# Fitting an antibody to a G5 domain from Finegoldia

The surface covered by this antibody Fv lay along the strands and adjoining loops of a G5 domain-containing protein from Finegoldia, where nonpolar side chains were interspersed with charged ones. All structures and binding changes described here were computational predictions rather than observations.

Target sequence: MKKYGEDVAIVEENPKPTKIYDNNLRQGEQIVIKKGTPTIKKLYYEDINGQPTIKKEEIIEEGSPTVIRVGTKGIVNDLNVSKSDM

Starting binder: VH: EVQLVESGGGLVQPGGSLRLSCATSGYLLLEGAIHWVRQAPGKGLEWVASIKYSDDKTNYNQRFKGRFTISLDKSKRTAYLQMNSLRAEDTAVYYCASNLNDYLDYWGQGTLVTVSS VL: DIQMTQSPSSLSASVGDRVTITCRASQSVEYDDDDLLHWYQQKPGKAPKVLISYAVVLESGVPSRFSGSGSGTDFTLTISSLQPEDFATYYCQHSLNDPLTFGQGTKVEIK

In silico complex, binder last:
Amino acid sequence: MKKYGEDVAIVEENPKPTKIYDNNLRQGEQIVIKKGTPTIKKLYYEDINGQPTIKKEEIIEEGSPTVIRVGTKGIVNDLNVSKSDM
Amino acid sequence: EVQLVESGGGLVQPGGSLRLSCATSGYLLLEGAIHWVRQAPGKGLEWVASIKYSDDKTNYNQRFKGRFTISLDKSKRTAYLQMNSLRAEDTAVYYCASNLNDYLDYWGQGTLVTVSS
Amino acid sequence: DIQMTQSPSSLSASVGDRVTITCRASQSVEYDDDDLLHWYQQKPGKAPKVLISYAVVLESGVPSRFSGSGSGTDFTLTISSLQPEDFATYYCQHSLNDPLTFGQGTKVEIK
Repeated sequence: MKKYGEDVAIVEENPKPTKIYDNNLRQGEQIVIKKGTPTIKKLYYEDINGQPTIKKEEIIEEGSPTVIRVGTKGIVNDLNVSKSDM
Repeated sequence: EVQLVESGGGLVQPGGSLRLSCATSGYLLLEGAIHWVRQAPGKGLEWVASIKYSDDKTNYNQRFKGRFTISLDKSKRTAYLQMNSLRAEDTAVYYCASNLNDYLDYWGQGTLVTVSS
Repeated sequence: DIQMTQSPSSLSASVGDRVTITCRASQSVEYDDDDLLHWYQQKPGKAPKVLISYAVVLESGVPSRFSGSGSGTDFTLTISSLQPEDFATYYCQHSLNDPLTFGQGTKVEIK
């Protein structure tokens, strides 16, 4: 078994954006209301039989998603929205 | 810090073969893949192939119809692109890239392949 | 395969101008309410670098004059006040499925 020792990496994970649907905003319009920040993680990993294995994961800084307002006010009828209305 | 360094480019005659290397330094890509992307002179970007680090699953752009093979040597932390039956239209800068997210987070600086008589 | 069509193919604008680049996918690139559409900047002689991810997320270190919008099939990259360092080619790219495809690129030149 070849061991590469313990390696440490700093990685950034961008949270996927959070959508807030807003009927006061026209359909098709989007407004970014909060700029997100990445989650910063420290990964500790080791090669085991040529396969990297995560031993430990630490969050150095909790990220926050970009938040957008997505318009739903109908200036143009969306037939798909009508079909999925529950 | 993740770094990707391509090598192995050069001048080759039509019908020839060439193997490109993508040496990685820093950590291994545990959930991601190594990709090859090429750019012909003055042209746009074209995805070539990928290999997942975790299970060696490969995916190919069908335009290359089995002429190109991607592989990974985990002990050397190096990915390869074997290119066979090269044609003039394969002349391009070949980049390796990697993803931690759903997009290509890291790129090498590329290696030039020239296919010419 | 999903075709990505950018418009315009090139443009020339003055410093301070608002620049808009569009990208259309031949089919939706949405997965689980996330648009898997990303924008890259490539300066001459350099590798591309990601500028905007998931249509709207500004990557770390990217100036606030850059923004992205759109969903599904129609996407826009905007530079609100063009600067000399924004001379580059911009690409959209989807990551919904294989093959990953890029738009043909939009070259931005400063007058």

Residues are numbered sequentially along each chain. Binder residues are marked HC (heavy chain) or LC (light chain), and all others belong to the target. Initially, the first HC loop lay against Ala9, Tyr45, Pro52 and Ile54, while LC loops covered Lys16, Pro17 and Lys19. Each step altered the template, meaning the best design so far, and was compared with it.

## Step 1: HC S54K

The binder was altered by HC S54K, and its predicted grip on the target tightened. Neither serine nor lysine made steady contact here. Framework residue HC Lys74 settled against Gln51, but the contacts offered no clear explanation for the gain. This variant became the template.

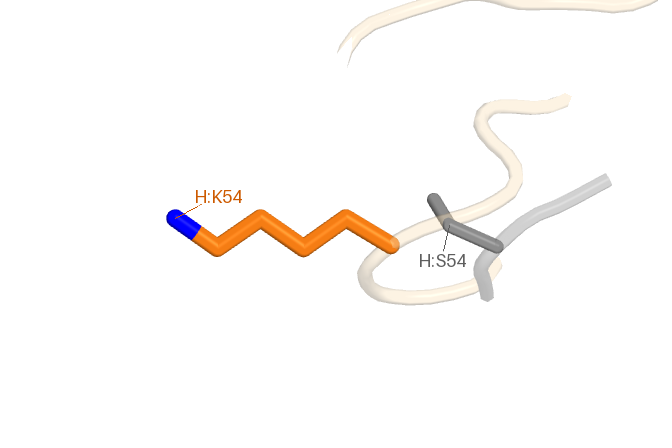
HC S54K, with no target residue close enough to draw; in the close-ups, old side chains are gray, new ones orange and target residues blue. Each close-up shows one of several predicted models, with close polar atoms joined by dashes; the text goes by what most predictions agree on, which may be fewer bonds.

## Step 2: LC D34L and LC P99K

LC D34L with LC P99K likely made a tighter binder. LC Asp34 had formed a salt bridge with Lys16, whereas leucine lay against both Lys16 and Pro17. A lysine's hydrocarbon stem and a proline ring can together offer a nonpolar seat, which may have outweighed the lost charge pair. LC residue 99 made no steady contact in either form, but the pose shifted and the contributions could not be separated. Both changes were kept.

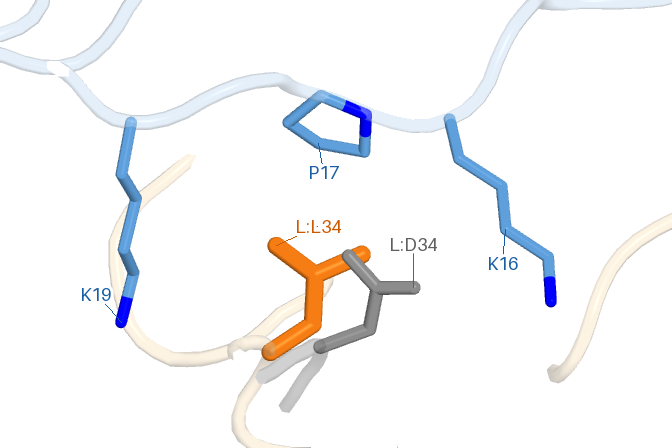
LC D34L beside Lys16, Pro17 and Lys19.

## Step 3: HC Y27H

With HC Y27H, the binder was predicted to bind about equally well. HC Tyr27 had rested on Ala9, and histidine reached both Ala9 and Val11. This patch apparently accepted either ring, and the template stood.

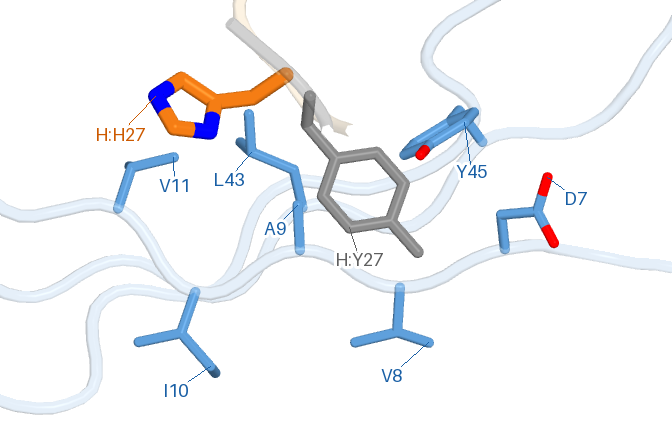
HC Y27H near Ala9, Val11 and Tyr45.

## Step 4: HC L30I and LC D33E

Relative to the template, HC L30I with LC D33E made a poorer binder in the model. HC Leu30 had fitted against Tyr45, Pro52 and Ile54. Isoleucine, which branches nearer the backbone, met only Leu43 and Ile54. LC Glu33 preserved the aspartate's hydrogen bonds to Lys19 and Tyr21, so altered HC packing was the likelier cause. The pair was dropped.

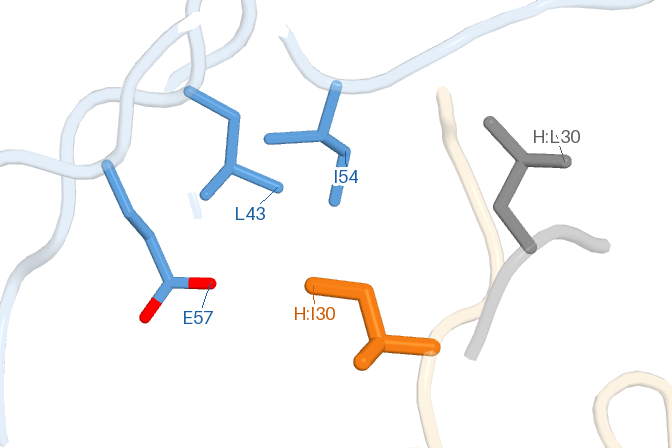
HC L30I near Leu43, Ile54 and Glu57, with the old binder laid onto the new pose.

## Step 5: LC Y54M and LC V56E

The variant carrying LC Y54M and LC V56E had far weaker predicted binding than the template. LC Tyr54 had covered Pro17, and LC Val56 had touched Gln30 and Ile68. The variant could not be placed reliably, so its contacts were unknown. Losing a ring against proline or putting a charge beside isoleucine could each have been costly. Neither change was kept.

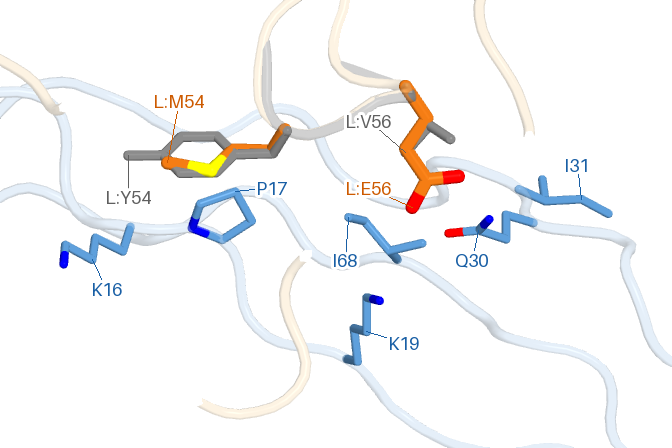
LC Y54M and LC V56E near Pro17, Gln30 and Ile68, with the variant laid onto the earlier design's pose.

## Step 6: HC E31N and HC Y53T

When HC E31N and HC Y53T were introduced, predicted binding stayed about the same. HC Glu31 had sat near the like charges of Glu13 and Glu57, and HC Tyr53 had grazed Pro52. Neither replacement made steady contact, and HC Leu30 lost Tyr45 and Pro52. Relief from repulsion may have balanced the lost packing. The template was retained.

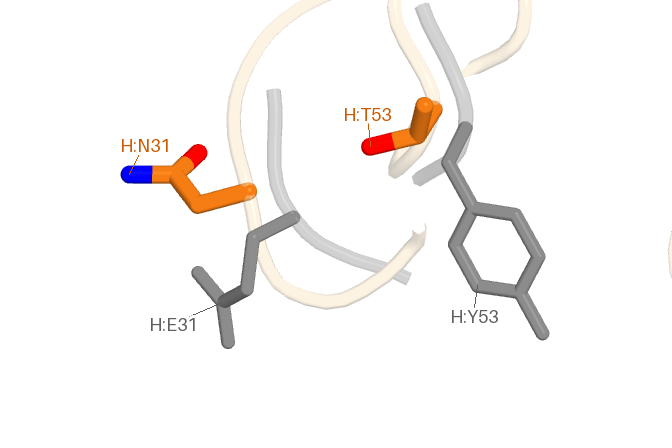
HC E31N and HC Y53T, with the old binder laid onto the new pose and no target residue close enough to draw.

## Step 7: HC Y27W and LC Y54F

HC Y27W and LC Y54F left the modelled grip much as it was. Tryptophan added Val11 to the Ala9 contact, as histidine had. Phenylalanine covered Pro17 just as LC Tyr54 did, suggesting that the hydroxyl was dispensable. Neither was carried forward.

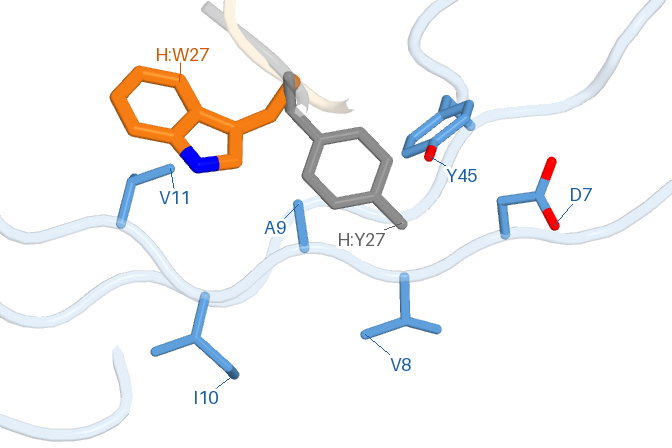
HC Y27W near Ala9, Val11 and Tyr45.

## Step 8: HC L30F and LC D35R

HC L30F with LC D35R likely made a far looser binder. Phenylalanine kept the leucine's partners and added Leu43. Arginine, however, gave up the salt bridge from LC Asp35 to Lys19 and instead met Gln30 and the Gly28 backbone. The pose shifted, and LC Leu34 lost Lys16. Although LC Asp32 now paired with Lys19, reversing a charge near that lysine was a plausible cause, with the bulkier HC ring possibly contributing. Both were discarded.

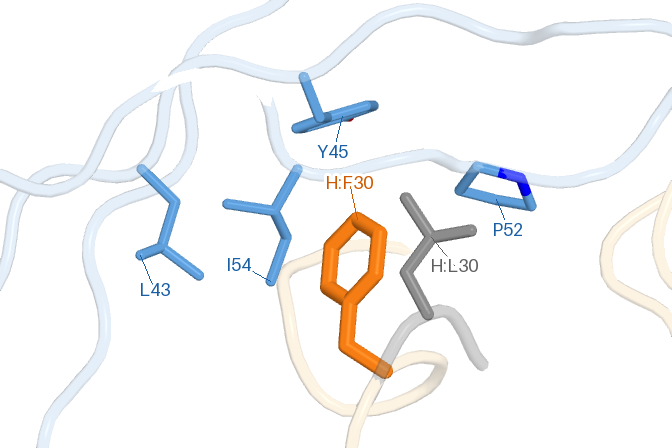
HC L30F among Leu43, Tyr45, Pro52 and Ile54.

## Step 9: HC D56S and LC L34N

With HC D56S and LC L34N, the binder was expected to bind worse. HC residue 56 had no steady partner before or after. LC Asn34 still touched Lys16, but exchanged leucine's packing against Pro17 for a hydrogen bond to its backbone, and LC Asp33 lost its backbone bond to Lys19. This fitted a preference for nonpolar contact at LC position 34, without isolating it. The template stood.

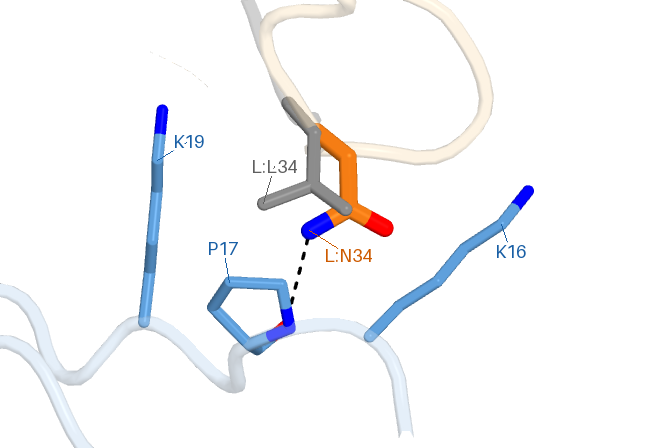
LC L34N beside Lys16, Pro17 and Lys19.

## Step 10: HC L29F and HC E31I

Relative to the template, HC L29F with HC E31I made a better predicted binder. HC Leu29 had lacked a steady partner, but phenylalanine reached Tyr45 and Pro52. HC Ile31 replaced an unfavorable approach to Glu13 and Glu57 with nonpolar contacts to Val11 and Leu43. Since removing that charge had brought no net gain in step 6, the added packing probably mattered. The pair entered the template.

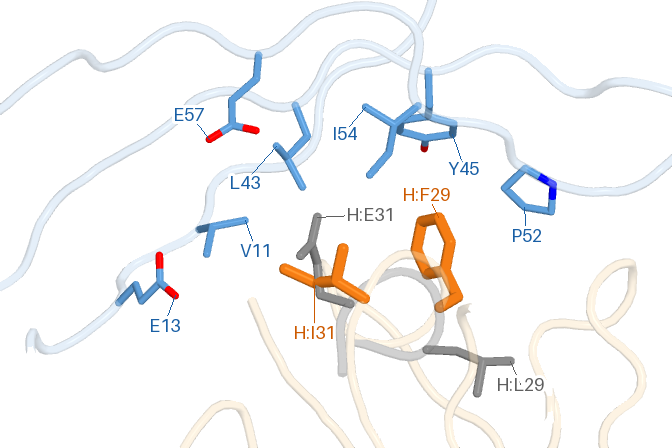
HC L29F and HC E31I near Val11, Leu43, Tyr45 and Pro52.

## Step 11: HC F29I

For the HC F29I variant, computed binding was weaker than the template's. Isoleucine did not hold the ring's contacts with Tyr45 and Pro52, and neighboring contacts rearranged, with HC Ile31 losing Val11. Neither leucine nor isoleucine had engaged the target from here, so the reach and flat face of the ring appeared important. HC Phe29 stayed.

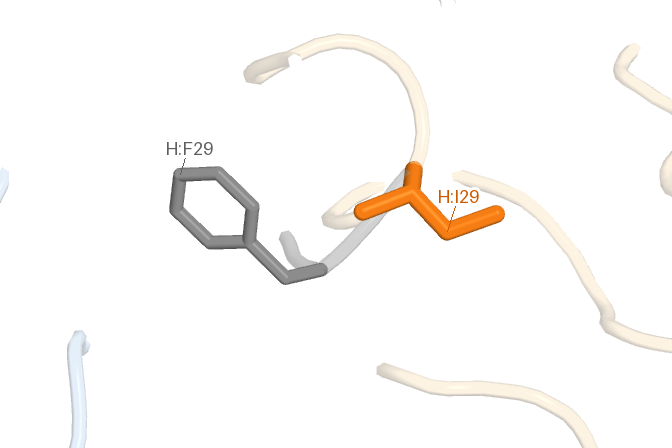
HC F29I, with the old binder laid onto the new pose and no target residue close enough to draw.

## Step 12: HC L30F and LC L34G

When HC L30F and LC L34G were introduced, predicted binding weakened sharply. HC Phe30 kept Tyr45 and Pro52 but lost Leu43 and Ile54, while HC Phe29 lost its hold, perhaps through crowding. Glycine, lacking a side chain, gave up leucine's packing against Lys16 and Pro17 and only skimmed Pro17 and Lys19. Either change could have been responsible, and both were dropped.

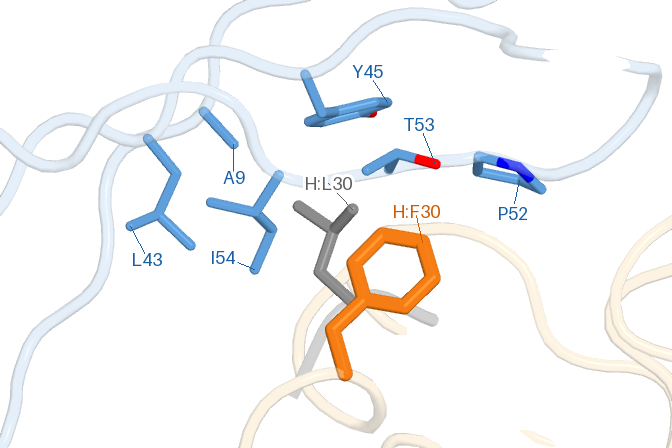
HC L30F near Leu43, Tyr45, Pro52 and Ile54.

## Step 13: HC N101D and LC V57I

HC N101D and LC V57I left the predicted grip essentially unchanged. Aspartate lost the hydrogen bond from HC Asn101 to the Asn14 backbone and merely brushed that residue. LC Ile57 kept valine's contacts with Pro17 and Thr66 and added Lys35 and Ile68. The wider contact brought no net benefit, and the template remained.

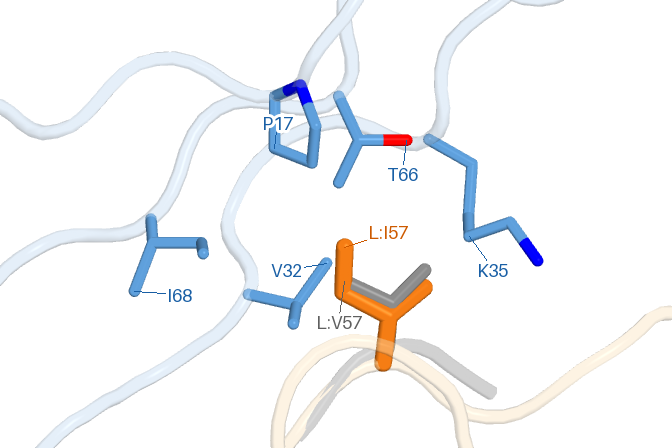
LC V57I near Pro17, Lys35, Thr66 and Ile68.

## Step 14: HC K54Q and HC N101D

HC K54Q with HC N101D likely made the binder neither tighter nor looser. Glutamine grazed Ile54, where lysine had no steady partner, and aspartate again lost the bond to Asn14. A positive charge at HC position 54 therefore seemed unnecessary. Neither change was adopted.

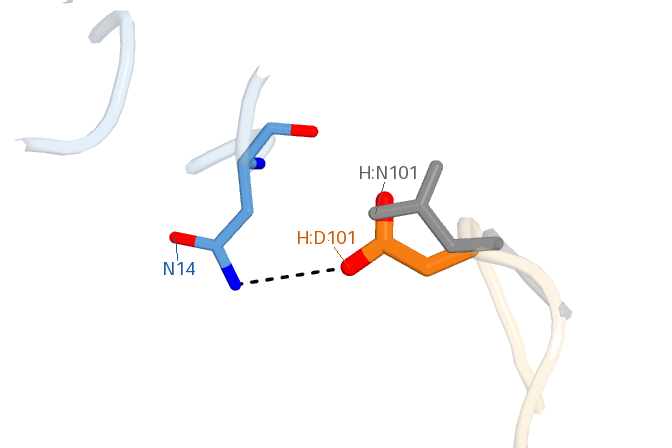
HC N101D beside Asn14.

## Step 15: HC N101D

With HC N101D alone, the binder was predicted to bind about equally well. The hydrogen bond to the Asn14 backbone again gave way to a glancing contact, so it apparently contributed little. This also suggested that the companion changes in steps 13 and 14 were near neutral. The template was kept.

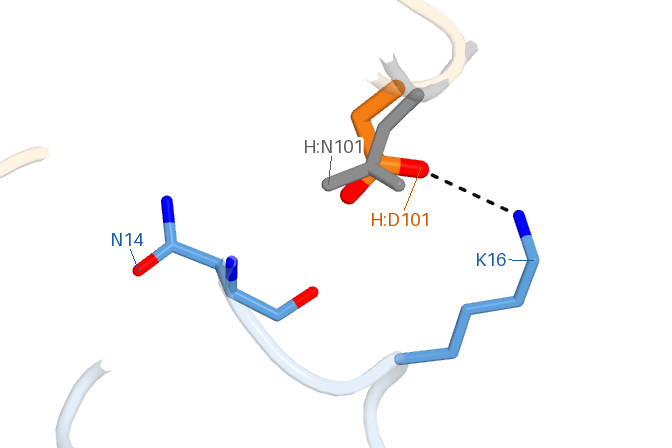
HC N101D near Asn14 and Lys16.

## What the predictions favored

The best design came from step 10 and carried HC L29F, E31I and S54K with LC D34L and P99K. Its predicted binding was far better than that of the starting binder, with moderate confidence in the modelled interface.

Final binder: VH: EVQLVESGGGLVQPGGSLRLSCATSGYLFLIGAIHWVRQAPGKGLEWVASIKYKDDKTNYNQRFKGRFTISLDKSKRTAYLQMNSLRAEDTAVYYCASNLNDYLDYWGQGTLVTVSS VL: DIQMTQSPSSLSASVGDRVTITCRASQSVEYDDLDLLHWYQQKPGKAPKVLISYAVVLESGVPSRFSGSGSGTDFTLTISSLQPEDFATYYCQHSLNDKLTFGQGTKVEIK

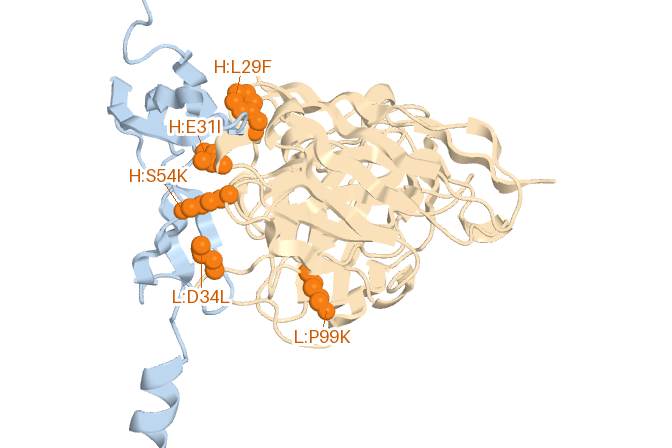
The final complex, with the target pale blue, the binder pale orange and side chains that differ from the start as orange spheres.

The predictions favored nonpolar coverage of Val11, Leu43, Tyr45, Pro52 and Ile54, supplied by an aromatic ring at HC 29, leucine at HC 30 and isoleucine at HC 31. HC 27 tolerated several rings, and HC 101 accepted amide or acid.

Around Pro17, the best arrangement had leucine at LC 34, a ring at LC 54 and small nonpolar side chains at LC 56 and 57. Polar contacts bordered it: LC Asp35 paired with Lys19, HC Asp102 paired with Lys16, and LC Asp33 hydrogen-bonded to Lys19 and Tyr21.

The clearest change to avoid was replacing the HC 29 ring with isoleucine. Other warnings came only from paired changes: isoleucine or phenylalanine at HC 30, asparagine or glycine at LC 34, a positive charge at LC 35, and methionine at LC 54 together with an acid at LC 56.